The starting design was an antibody Fv directed at an HTH cro/C1-type domain-containing protein from Bacillales.

Target sequence: MGKIKSNLHILMGEKKIRSINQLSKDTGISRPTLTRIYNDQSDRIEFETIYKLCNFFECSIGELFTIVEDDQE

Starting design: VH: EVQLVESGGGVVQPGRSLRLSCAASGFPFDFFQMHWVRQAPGRGLEWVAVIYLGGGTAHYVDSVKGRFTISRDNSKNTLYLQMNSLRAEDTAVYFCASLFSNPLIAKVYWGQGTLVTVSS VL: DIQMTQSPSSLSASVGDRVTITCRASQSVGNDLNWYQQKPGKAPNLLIFAASRLHSGVPSRFSGSGSGTEFTLTISSLQPEDFAAYYCLQKDIGLSTFGQGTRLEIK

Computed backbone of the complex, before any changes:
Amino acid sequence: MGKIKSNLHILMGEKKIRSINQLSKDTGISRPTLTRIYNDQSDRIEFETIYKLCNFFECSIGELFTIVEDDQE
Amino acid sequence: EVQLVESGGGVVQPGRSLRLSCAASGFPFDFFQMHWVRQAPGRGLEWVAVIYLGGGTAHYVDSVKGRFTISRDNSKNTLYLQMNSLRAEDTAVYFCASLFSNPLIAKVYWGQGTLVTVSS
Amino acid sequence: DIQMTQSPSSLSASVGDRVTITCRASQSVGNDLNWYQQKPGKAPNLLIFAASRLHSGVPSRFSGSGSGTEFTLTISSLQPEDFAAYYCLQKDIGLSTFGQGTRLEIK
């Protein structure tokens, strides 16, 4: 079954953002929201949050999230 | 229509202060990191400062550290630059700008600038 | 701290000429480089972002190339409206740096 995975950890590494707390300060997005995204625990995400993250990391939505088919690797 | 309108420039003596404002409209201001860029008459562009979306993180070019403070009020769609201890070399047109955007949108906005002249 | 060295500092050319402007970074910036055009008395306009992507509404005679430390802006056939100043801008974590600029003048 397909699953949406966050690449937030990769993007944070590339931009040298060392913590969720720092990312929250930089973006104004709440720590609980960022933690859920980071840990692949979000059931839903506001479009505003996606837009802010894509603008901050200067990335596309597809660079922020991927669909993964574990059985099809 | 997107607009960035700077204000607060003027002629001041060295050592004095000015506060610049940049009023934004026509785009979701709080989704963008915002910058100040300056240009001395007849000279090139110099990046001055950035403030990130949340307003809690800012960075400055070395020549203004400790003298200038960038800030934003996302509820008023306004960017600020507090300039203290002004020097003659701070004389420039000051632009507010977004400078960067994500690769899909590639939207970059600039104001028209406000002139700051520091002279005795 | 990344230094951006832009060359040439000035260039004289005729309408129809092919022009190349170069920026070198003191260390790799990947493709995190923009090119701006500025006409006298006006704010800069974005031409190229991400080293090679043409900004919306910019004529196709403009192109960008390069990655890492060496970047090139090319104008394939100069038009009268292209006589202006050109700047590269690199982004870094926290800091951004303009090149010194290239003044493109009519011959």
């Amino acid at each position: 079954m397909g699953k949406i995975k966050s690449n937030l950890h990769i993007l944070m590494g590339e931009k040298k953002i060392r913590s969720i707390n720092q990312l929250s300060k930089d973006t104004g997005i709440s720590r609980p929201t960022l933690t859920r995204i980071y840990n692949d625990q979000s059931d839903r995400i506001e479009f505003e949050t996606i837009y802010k993250l894509c603008n901050f990391f200067e990335c596309s939505i597809g660079e922020l999230f991927t669909i993964v088919e574990d059985d099809q690797e | 229509e997107v607009q960035l309108v700077e204000s607060g420039g003027g002629v001041v003596q060295p050592g004095r202060s000015l506060r610049l404002s940049c009023a934004a409209s026509g785009f979701p201001f709080d989704f963008f990191q915002m910058h100040w860029v300056r240009q001395a008459p007849g000279r090139g562009l110099e990046w001055v400062a950035v403030i990130y979306l949340g307003g809690g993180t800012a960075h400055y070019v070395d020549s203004v550290k400790g003298r200038f403070t960038i800030s934003r009020d996302n509820s008023k769609n306004t960017l600020y630059l507090q300039m203290n201890s002004l020097r003659a070399e701070d004389t420039a047109v000051y632009f507010c700008a977004s400078l960067f955007s994500n690769p899909l949108i590639a939207k970059v906005y600039w104001g028209q600038g406000t002139l700051v002249t520091v002279s005795s | 701290d990344i230094q951006m060295t832009q060359s040439p500092s000035s260039l004289s050319a005729s309408v129809g000429d092919r022009v190349t402007i170069t920026c070198r970074a003191s260390q790799s910036v990947g493709n995190d480089l923009n090119w701006y055009q500025q006409k006298p008395g006006k704010a800069p306009n974005l031409l190229i972002f991400a080293a090679s992507r043409l900004h919306s509404g910019v004529p196709s005679r403009f192109s960008g190339s390069g990655s890492g430390t060496e970047f090139t802006l090319t104008i394939s056939s100069l038009q009268p409206e292209d006589f202006a100043a050109y700047y590269c801008l690199q982004k870094d974590i926290g800091l951004s740096t303009f090149g010194q600029g290239t003044r493109l003048e009519i011959k």

Residues are numbered sequentially along each chain, without an antibody numbering scheme. All structures were predicted, and every statement about binding was inferred from them without any measurement.

The heavy chain supplied most of the interface. In CDR-H1, F31 lay against target E48, Y51 and K52, and its backbone hydrogen-bonded to target N55. In CDR-H2, Y52 and L53 met target F56, while L53, G54 and T57 hydrogen-bonded to target D26. CDR-H3 reached target Y51, N55 and the E58–S60 loop. Light-chain K91 formed a salt bridge with target E58, and light-chain I93 touched target K15. Each variant was built on and compared with the best design so far, called the reference.

## Variant 1

Heavy-chain L53E was predicted to weaken binding. The leucine had nestled against target T27, K52 and F56, whereas the glutamate variant could not be placed reliably on the target. A carboxylate probably suited this partly nonpolar site poorly, particularly beside target D26.

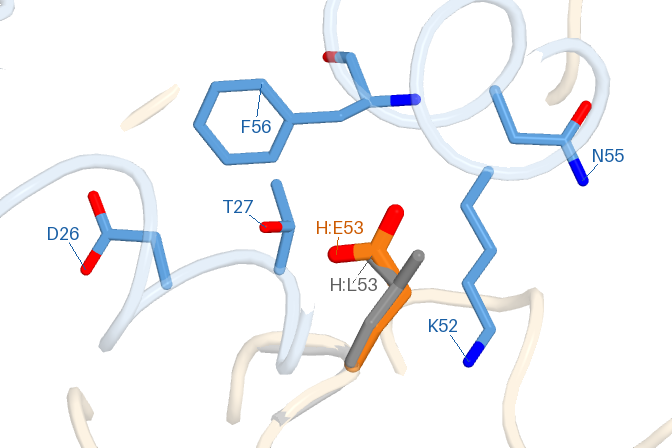
Heavy-chain L53E near target D26, T27, K52 and F56, with the old side chain gray, the new one orange and target residues blue. Only one of the repeated predictions is pictured each time, with dashes for its possible hydrogen bonds; the description keeps to bonds found in a majority of the models.

## Variant 2

With heavy-chain F31L and T57S, predicted binding was weaker. L31 still met target E48, Y51 and K52, and S57 kept the hydrogen bond to target D26. Both side chains were smaller, but the contacts did not explain the loss.

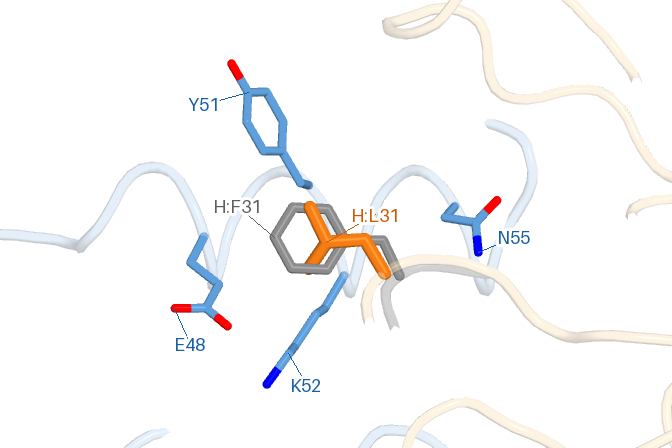
Heavy-chain F31L with target E48, Y51, K52 and N55.

## Variant 3

Heavy-chain F32M, L53I and L104V were together predicted to be harmful. F32 had grazed target Y51 and N55, L53 had sat against target T27, K52 and F56, and L104 had touched target S60. All three replacements were hydrophobic, yet no dependable arrangement of the complex emerged, and the cause could not be assigned.

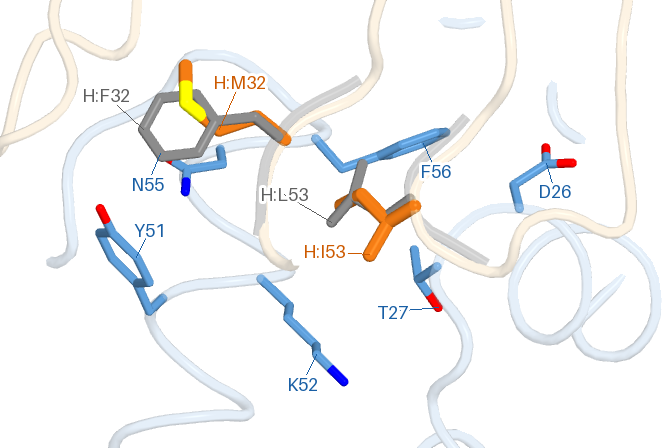
Heavy-chain L53I and F32M with target T27, Y51, K52, N55 and F56.

## Variant 4

Heavy-chain Q33N and Y52L were predicted to strengthen binding, and this variant became the reference. L52 retained the tyrosine's contacts with target D26 and F56. The shorter N33 still brushed target F56 but no longer N55, and heavy-chain T57 settled against target D26. Smaller side chains may have let CDR-H2 sit closer, although neither mutation was tested alone.

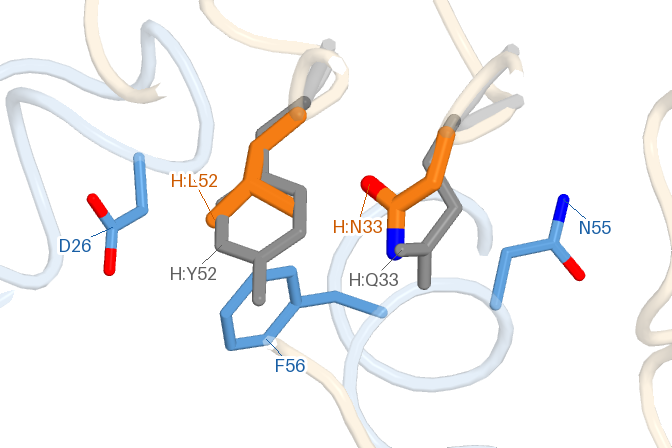
Heavy-chain Y52L and Q33N with target D26, N55 and F56.

## Variant 5

Predicted binding was much weaker with heavy-chain G54A, G55S and N102V. A54 kept the backbone hydrogen bond to target D26, but S55 lost the glycine's faint contact with target K25. In CDR-H3, position 102 moved from target C54 to E58 and C59. Replacing two glycines may have strained CDR-H2, though the valine could also have contributed.

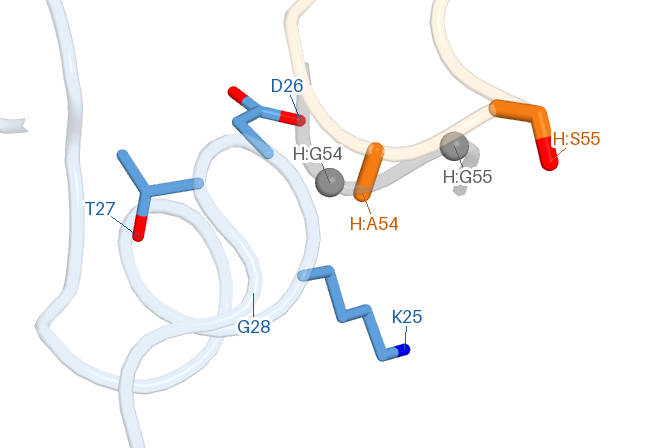
Heavy-chain G54A and G55S beside target K25, D26, T27 and G28.

## Variant 6

The heavy-chain pair F31L and F100W was predicted to be damaging. L31 held target Y51, K52 and N55 but lost the phenylalanine's contact with E48. W100 lay against target E58 as F100 had, so its larger ring found no new partner.

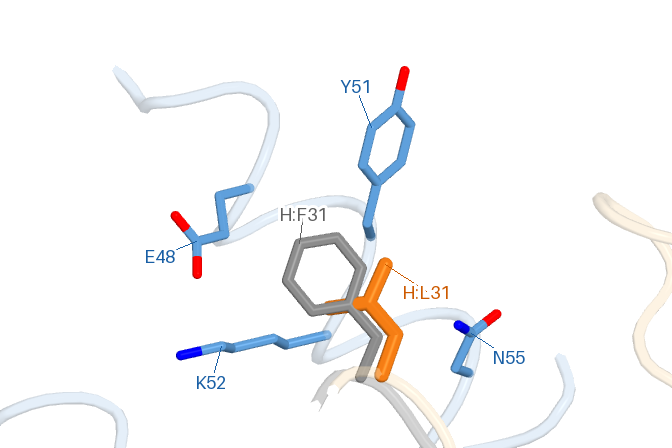
Heavy-chain F31L alongside target E48, Y51, K52 and N55.

## Variant 7

Heavy-chain F31R alone was predicted to be advantageous and was carried into the reference. The arginine kept the contact with target Y51 and the backbone hydrogen bond to N55, while those with target E48 and K52 lapsed. A long, positive side chain might suit a tyrosine ring near a glutamate, but no salt bridge appeared, and the contacts did not account for the gain.

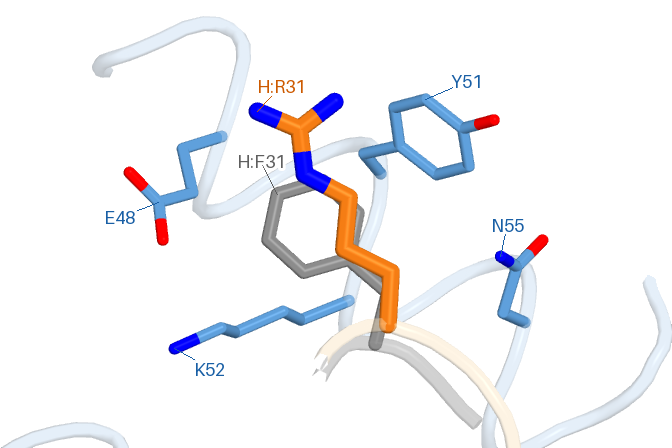
Heavy-chain F31R with target E48, Y51, K52 and N55.

## Variant 8

Heavy-chain G54S and P103R gave weaker predicted binding. S54 added hydrogen bonds to the backbone of target K25 and D26. R103 formed a salt bridge with target E63, whereas the proline had only skimmed target E58, and light-chain I93 reached target F57. Altered loop shapes, after the loss of a glycine and a proline, may have outweighed these additions.

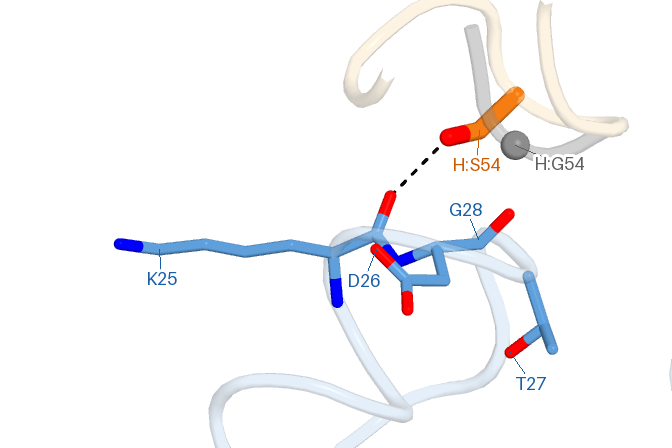
Heavy-chain G54S beside target K25, D26, T27 and G28.

## Variant 9

Heavy-chain F100I with light-chain I93L was predicted to be harmful. I100 touched target N55 as well as E58, and L93 added target I17 to K15 and F56. Heavy-chain P28 and R31 also gained contacts, with target Y51 and K52 respectively. The broader interface offered no clear reason for the decline.

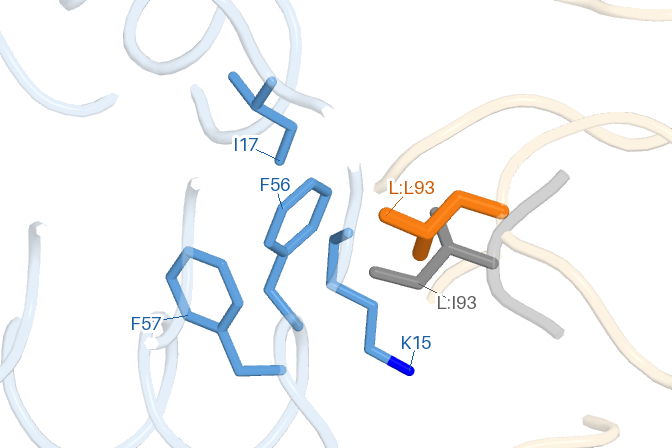
Light-chain I93L with target K15, I17, F56 and F57.

## Variant 10

On its own, heavy-chain S101V was predicted to weaken binding. The serine had no persistent partner on the target, and the valine only brushed target E58, while heavy-chain P28 came against target Y51. With so little direct contact, any effect may have acted through the shape of CDR-H3.

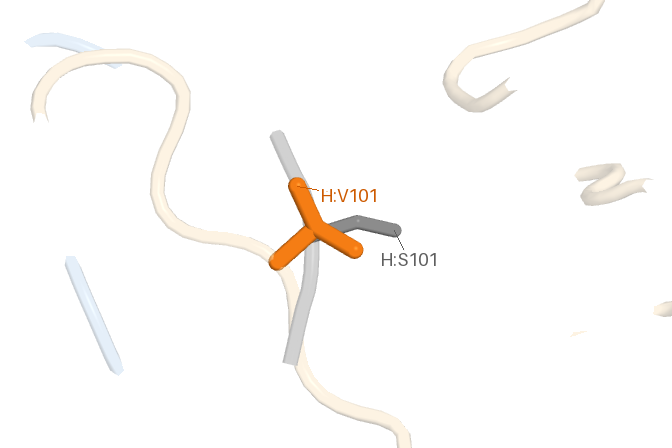
Heavy-chain S101V, with no target residue near enough to be drawn.

## Variant 11

Heavy-chain G54S, F100Q and S101V were predicted to be harmless but no better, so the reference stood. Q100 exchanged the phenylalanine's contact with target E58 for contact with N55, including a hydrogen bond to its backbone. S54 again bonded to the backbone of target K25 and D26, and V101 grazed target E58. Because S101V alone had been unfavorable, the other mutations, plausibly the glutamine, appeared to compensate.

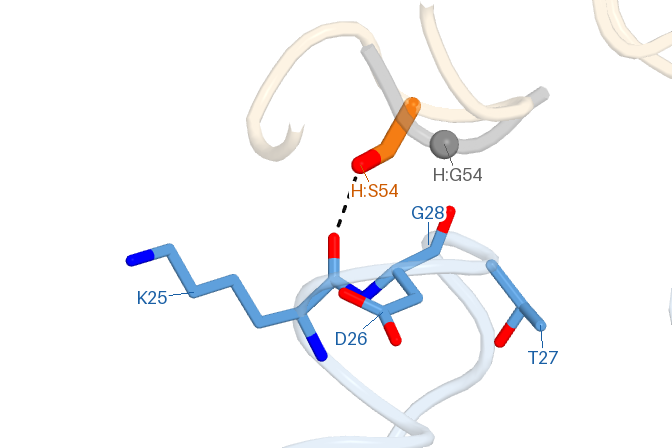
Heavy-chain G54S next to target K25, D26, T27 and G28.

## Variant 12

Combining heavy-chain R31L, G54S and S101T made predicted binding far weaker. L31 touched target K52 in addition to Y51, S54 made its extra bonds to the target backbone, and T101 hardly reached target E58. These contacts did not explain the size of the drop.

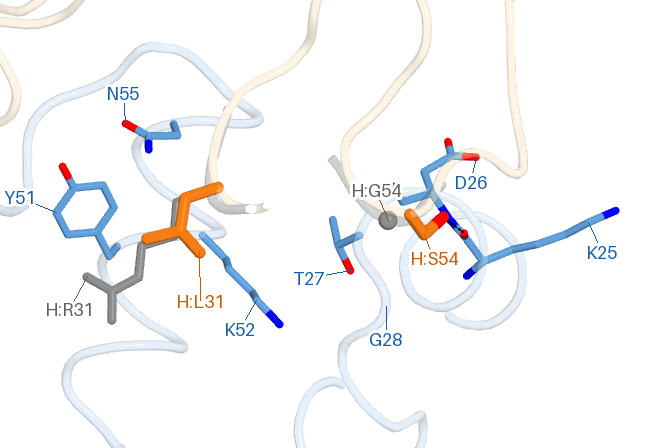
Heavy-chain R31L and G54S with target K25, D26, Y51, K52 and N55.

## Variant 13

Heavy-chain L53Y was predicted to be severely damaging. The tyrosine kept the leucine's contacts with target T27, K52 and F56, reached N55 and hydrogen-bonded to the K52 backbone. However, heavy-chain L52 lost target D26, and heavy-chain R31 came close to the like-charged target K52. The bulky ring probably displaced the surrounding loops, suggesting a site restricted in size as well as chemistry.

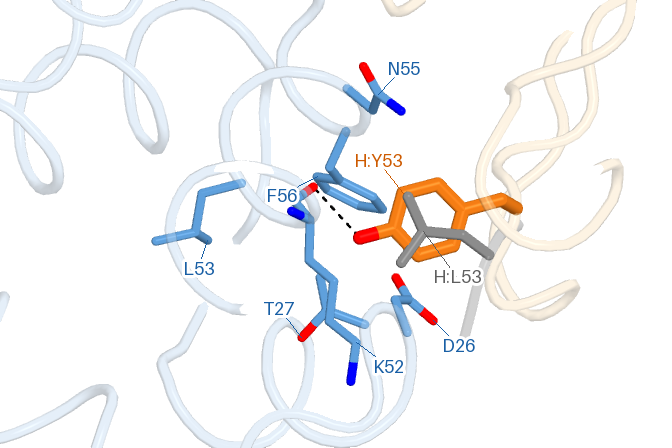
Heavy-chain L53Y among target D26, T27, K52, N55 and F56.

## Variant 14

With heavy-chain R31L alone, predicted binding was weaker. The leucine preserved the contact with target Y51 and the backbone bond to N55, and added target K52. Every variant carrying L31 had fallen behind its reference, suggesting that this surface preferred a longer or flatter side chain.

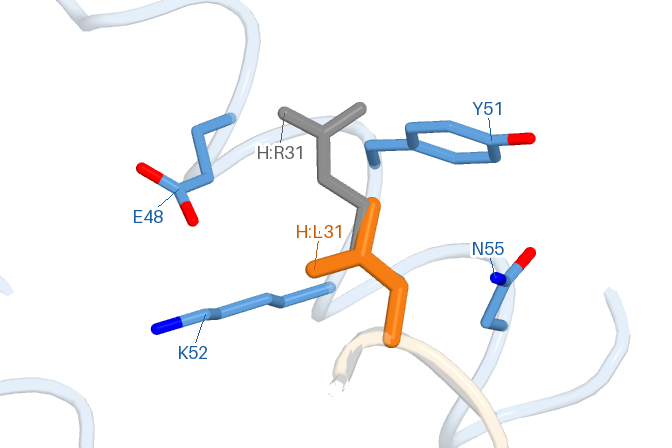
Heavy-chain R31L with target E48, Y51, K52 and N55.

## Variant 15

Heavy-chain G54K and F100W with light-chain K91R were predicted to weaken binding greatly. In the reference, G54 bonded to target D26, while F100 and K91 both engaged target E58. The variant yielded no trustworthy complex. All three side chains had grown, so crowding was a possible cause.

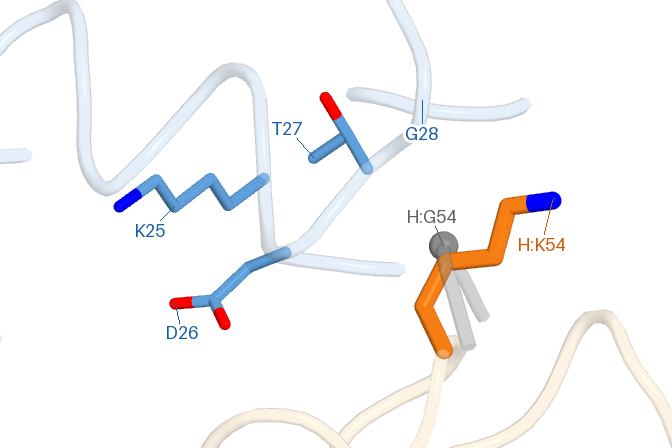
Heavy-chain G54K beside target K25, D26, T27 and G28.

## Variant 16

Heavy-chain L52I, G54R and G56D were predicted to be very harmful. I52 touched target F56 as well as D26, and D56 remained marginally in contact with target K25. R54 lay against target G28 and lost the glycine's backbone hydrogen bond to D26. That loss may have mattered, and a new bond from heavy-chain T57 to target Q22 did not rescue the variant.

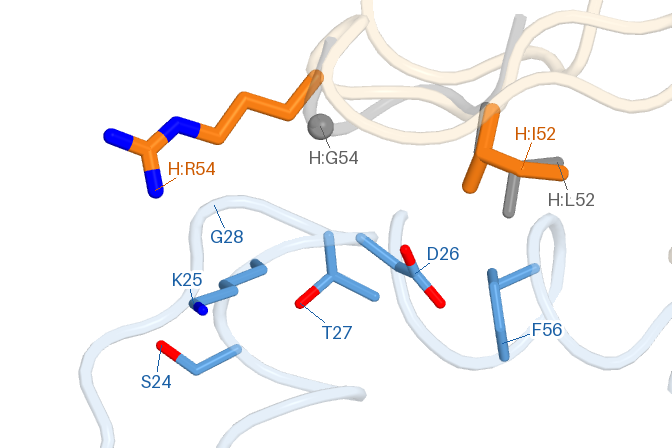
Heavy-chain G54R and L52I with target K25, D26, G28 and F56.

## Variant 17

Predicted binding was stronger with heavy-chain L52Y, F100Q and S101V, which were all carried forward. The restored Y52 touched target F56 as well as D26. Q100 again left target E58 to hydrogen-bond to the N55 backbone, and V101 grazed E58. Heavy-chain P28 and F32 closed on target Y51, and R31 on target K52. Variant 11 had shared both CDR-H3 mutations without improving, so the advantage over it came from Y52, the retained G54 or both.

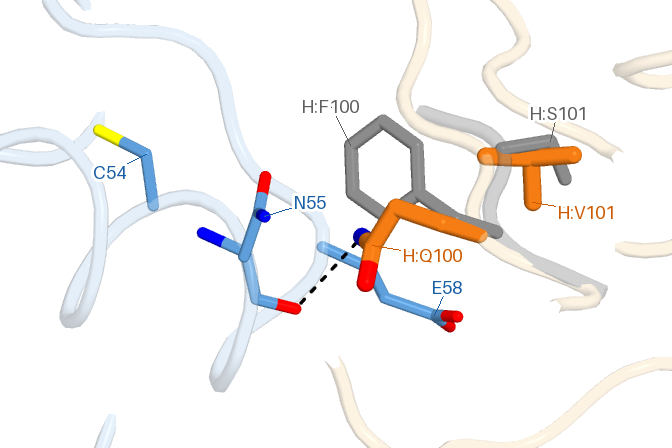
Heavy-chain F100Q and S101V near target C54, N55 and E58.

## Variant 18

Heavy-chain D30S, R31F and Q100F were predicted to be tolerated without gain, leaving the reference in place. S30 removed a like-charge approach to target E48, and F31 matched the contacts the arginine now made with target E48, Y51, K52 and N55. F100 touched target N55 and E58 but gave up the glutamine's hydrogen bond, and heavy-chain F32 and K107 lost target Y51. Relief of repulsion may have offset these losses.

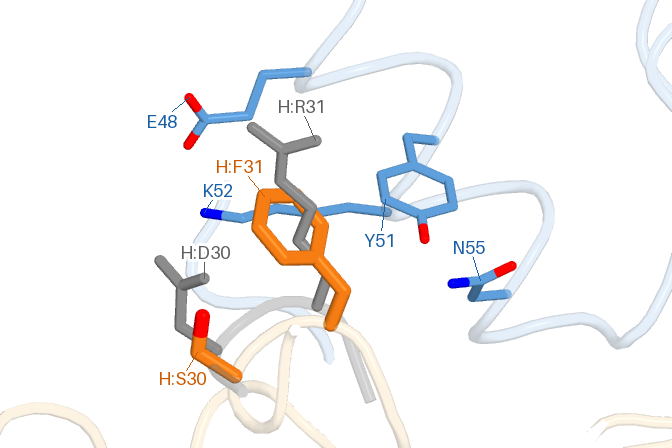
Heavy-chain R31F and D30S with target E48, Y51, K52 and N55.

## The final design and the target's preferences

Variant 17 was the best design overall, with a confidently modelled interface and much stronger predicted binding than the start. It differed by heavy-chain F31R, Q33N, F100Q and S101V.

Final design: VH: EVQLVESGGGVVQPGRSLRLSCAASGFPFDRFNMHWVRQAPGRGLEWVAVIYLGGGTAHYVDSVKGRFTISRDNSKNTLYLQMNSLRAEDTAVYFCASLQVNPLIAKVYWGQGTLVTVSS VL: DIQMTQSPSSLSASVGDRVTITCRASQSVGNDLNWYQQKPGKAPNLLIFAASRLHSGVPSRFSGSGSGTEFTLTISSLQPEDFAAYYCLQKDIGLSTFGQGTRLEIK

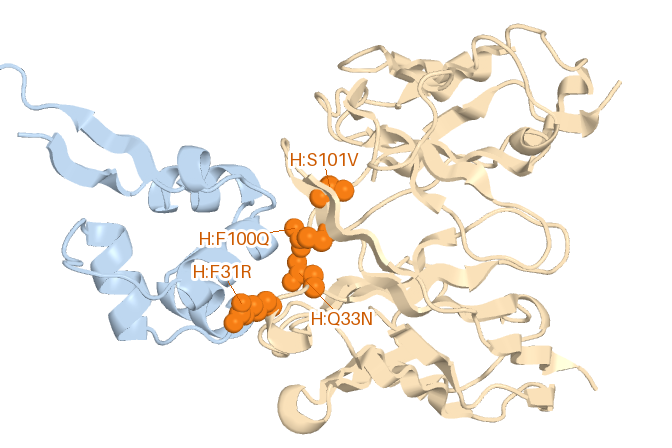
The whole final complex, with the target pale blue, the binder pale orange and side chains that differ from the start as orange spheres.

The predictions favored a binder that covered target Y51, K52, N55 and F56, flanked by polar contacts to D26 and E58. At heavy-chain 31, they preferred arginine, with phenylalanine workable and leucine poorer. Heavy-chain 53 was best served by leucine, a medium-sized hydrophobic residue against target T27, K52 and F56. Tyrosine or leucine fitted at heavy-chain 52, and glycine at 54 maintained the backbone bond to target D26. Glutamine at heavy-chain 100, bonded to the target N55 backbone, featured in the best design alongside N33 and V101, though none of these was shown to help alone. Light-chain K91 supplied a positive partner for target E58.

The predictions argued against glutamate or tyrosine at heavy-chain 53 and tryptophan at 100, the latter tested only in combination. They also favored leaving the CDR-H2 glycines intact, since no variant that replaced one improved. Extra hydrogen bonds or a new salt bridge were not enough by themselves to ensure stronger predicted binding.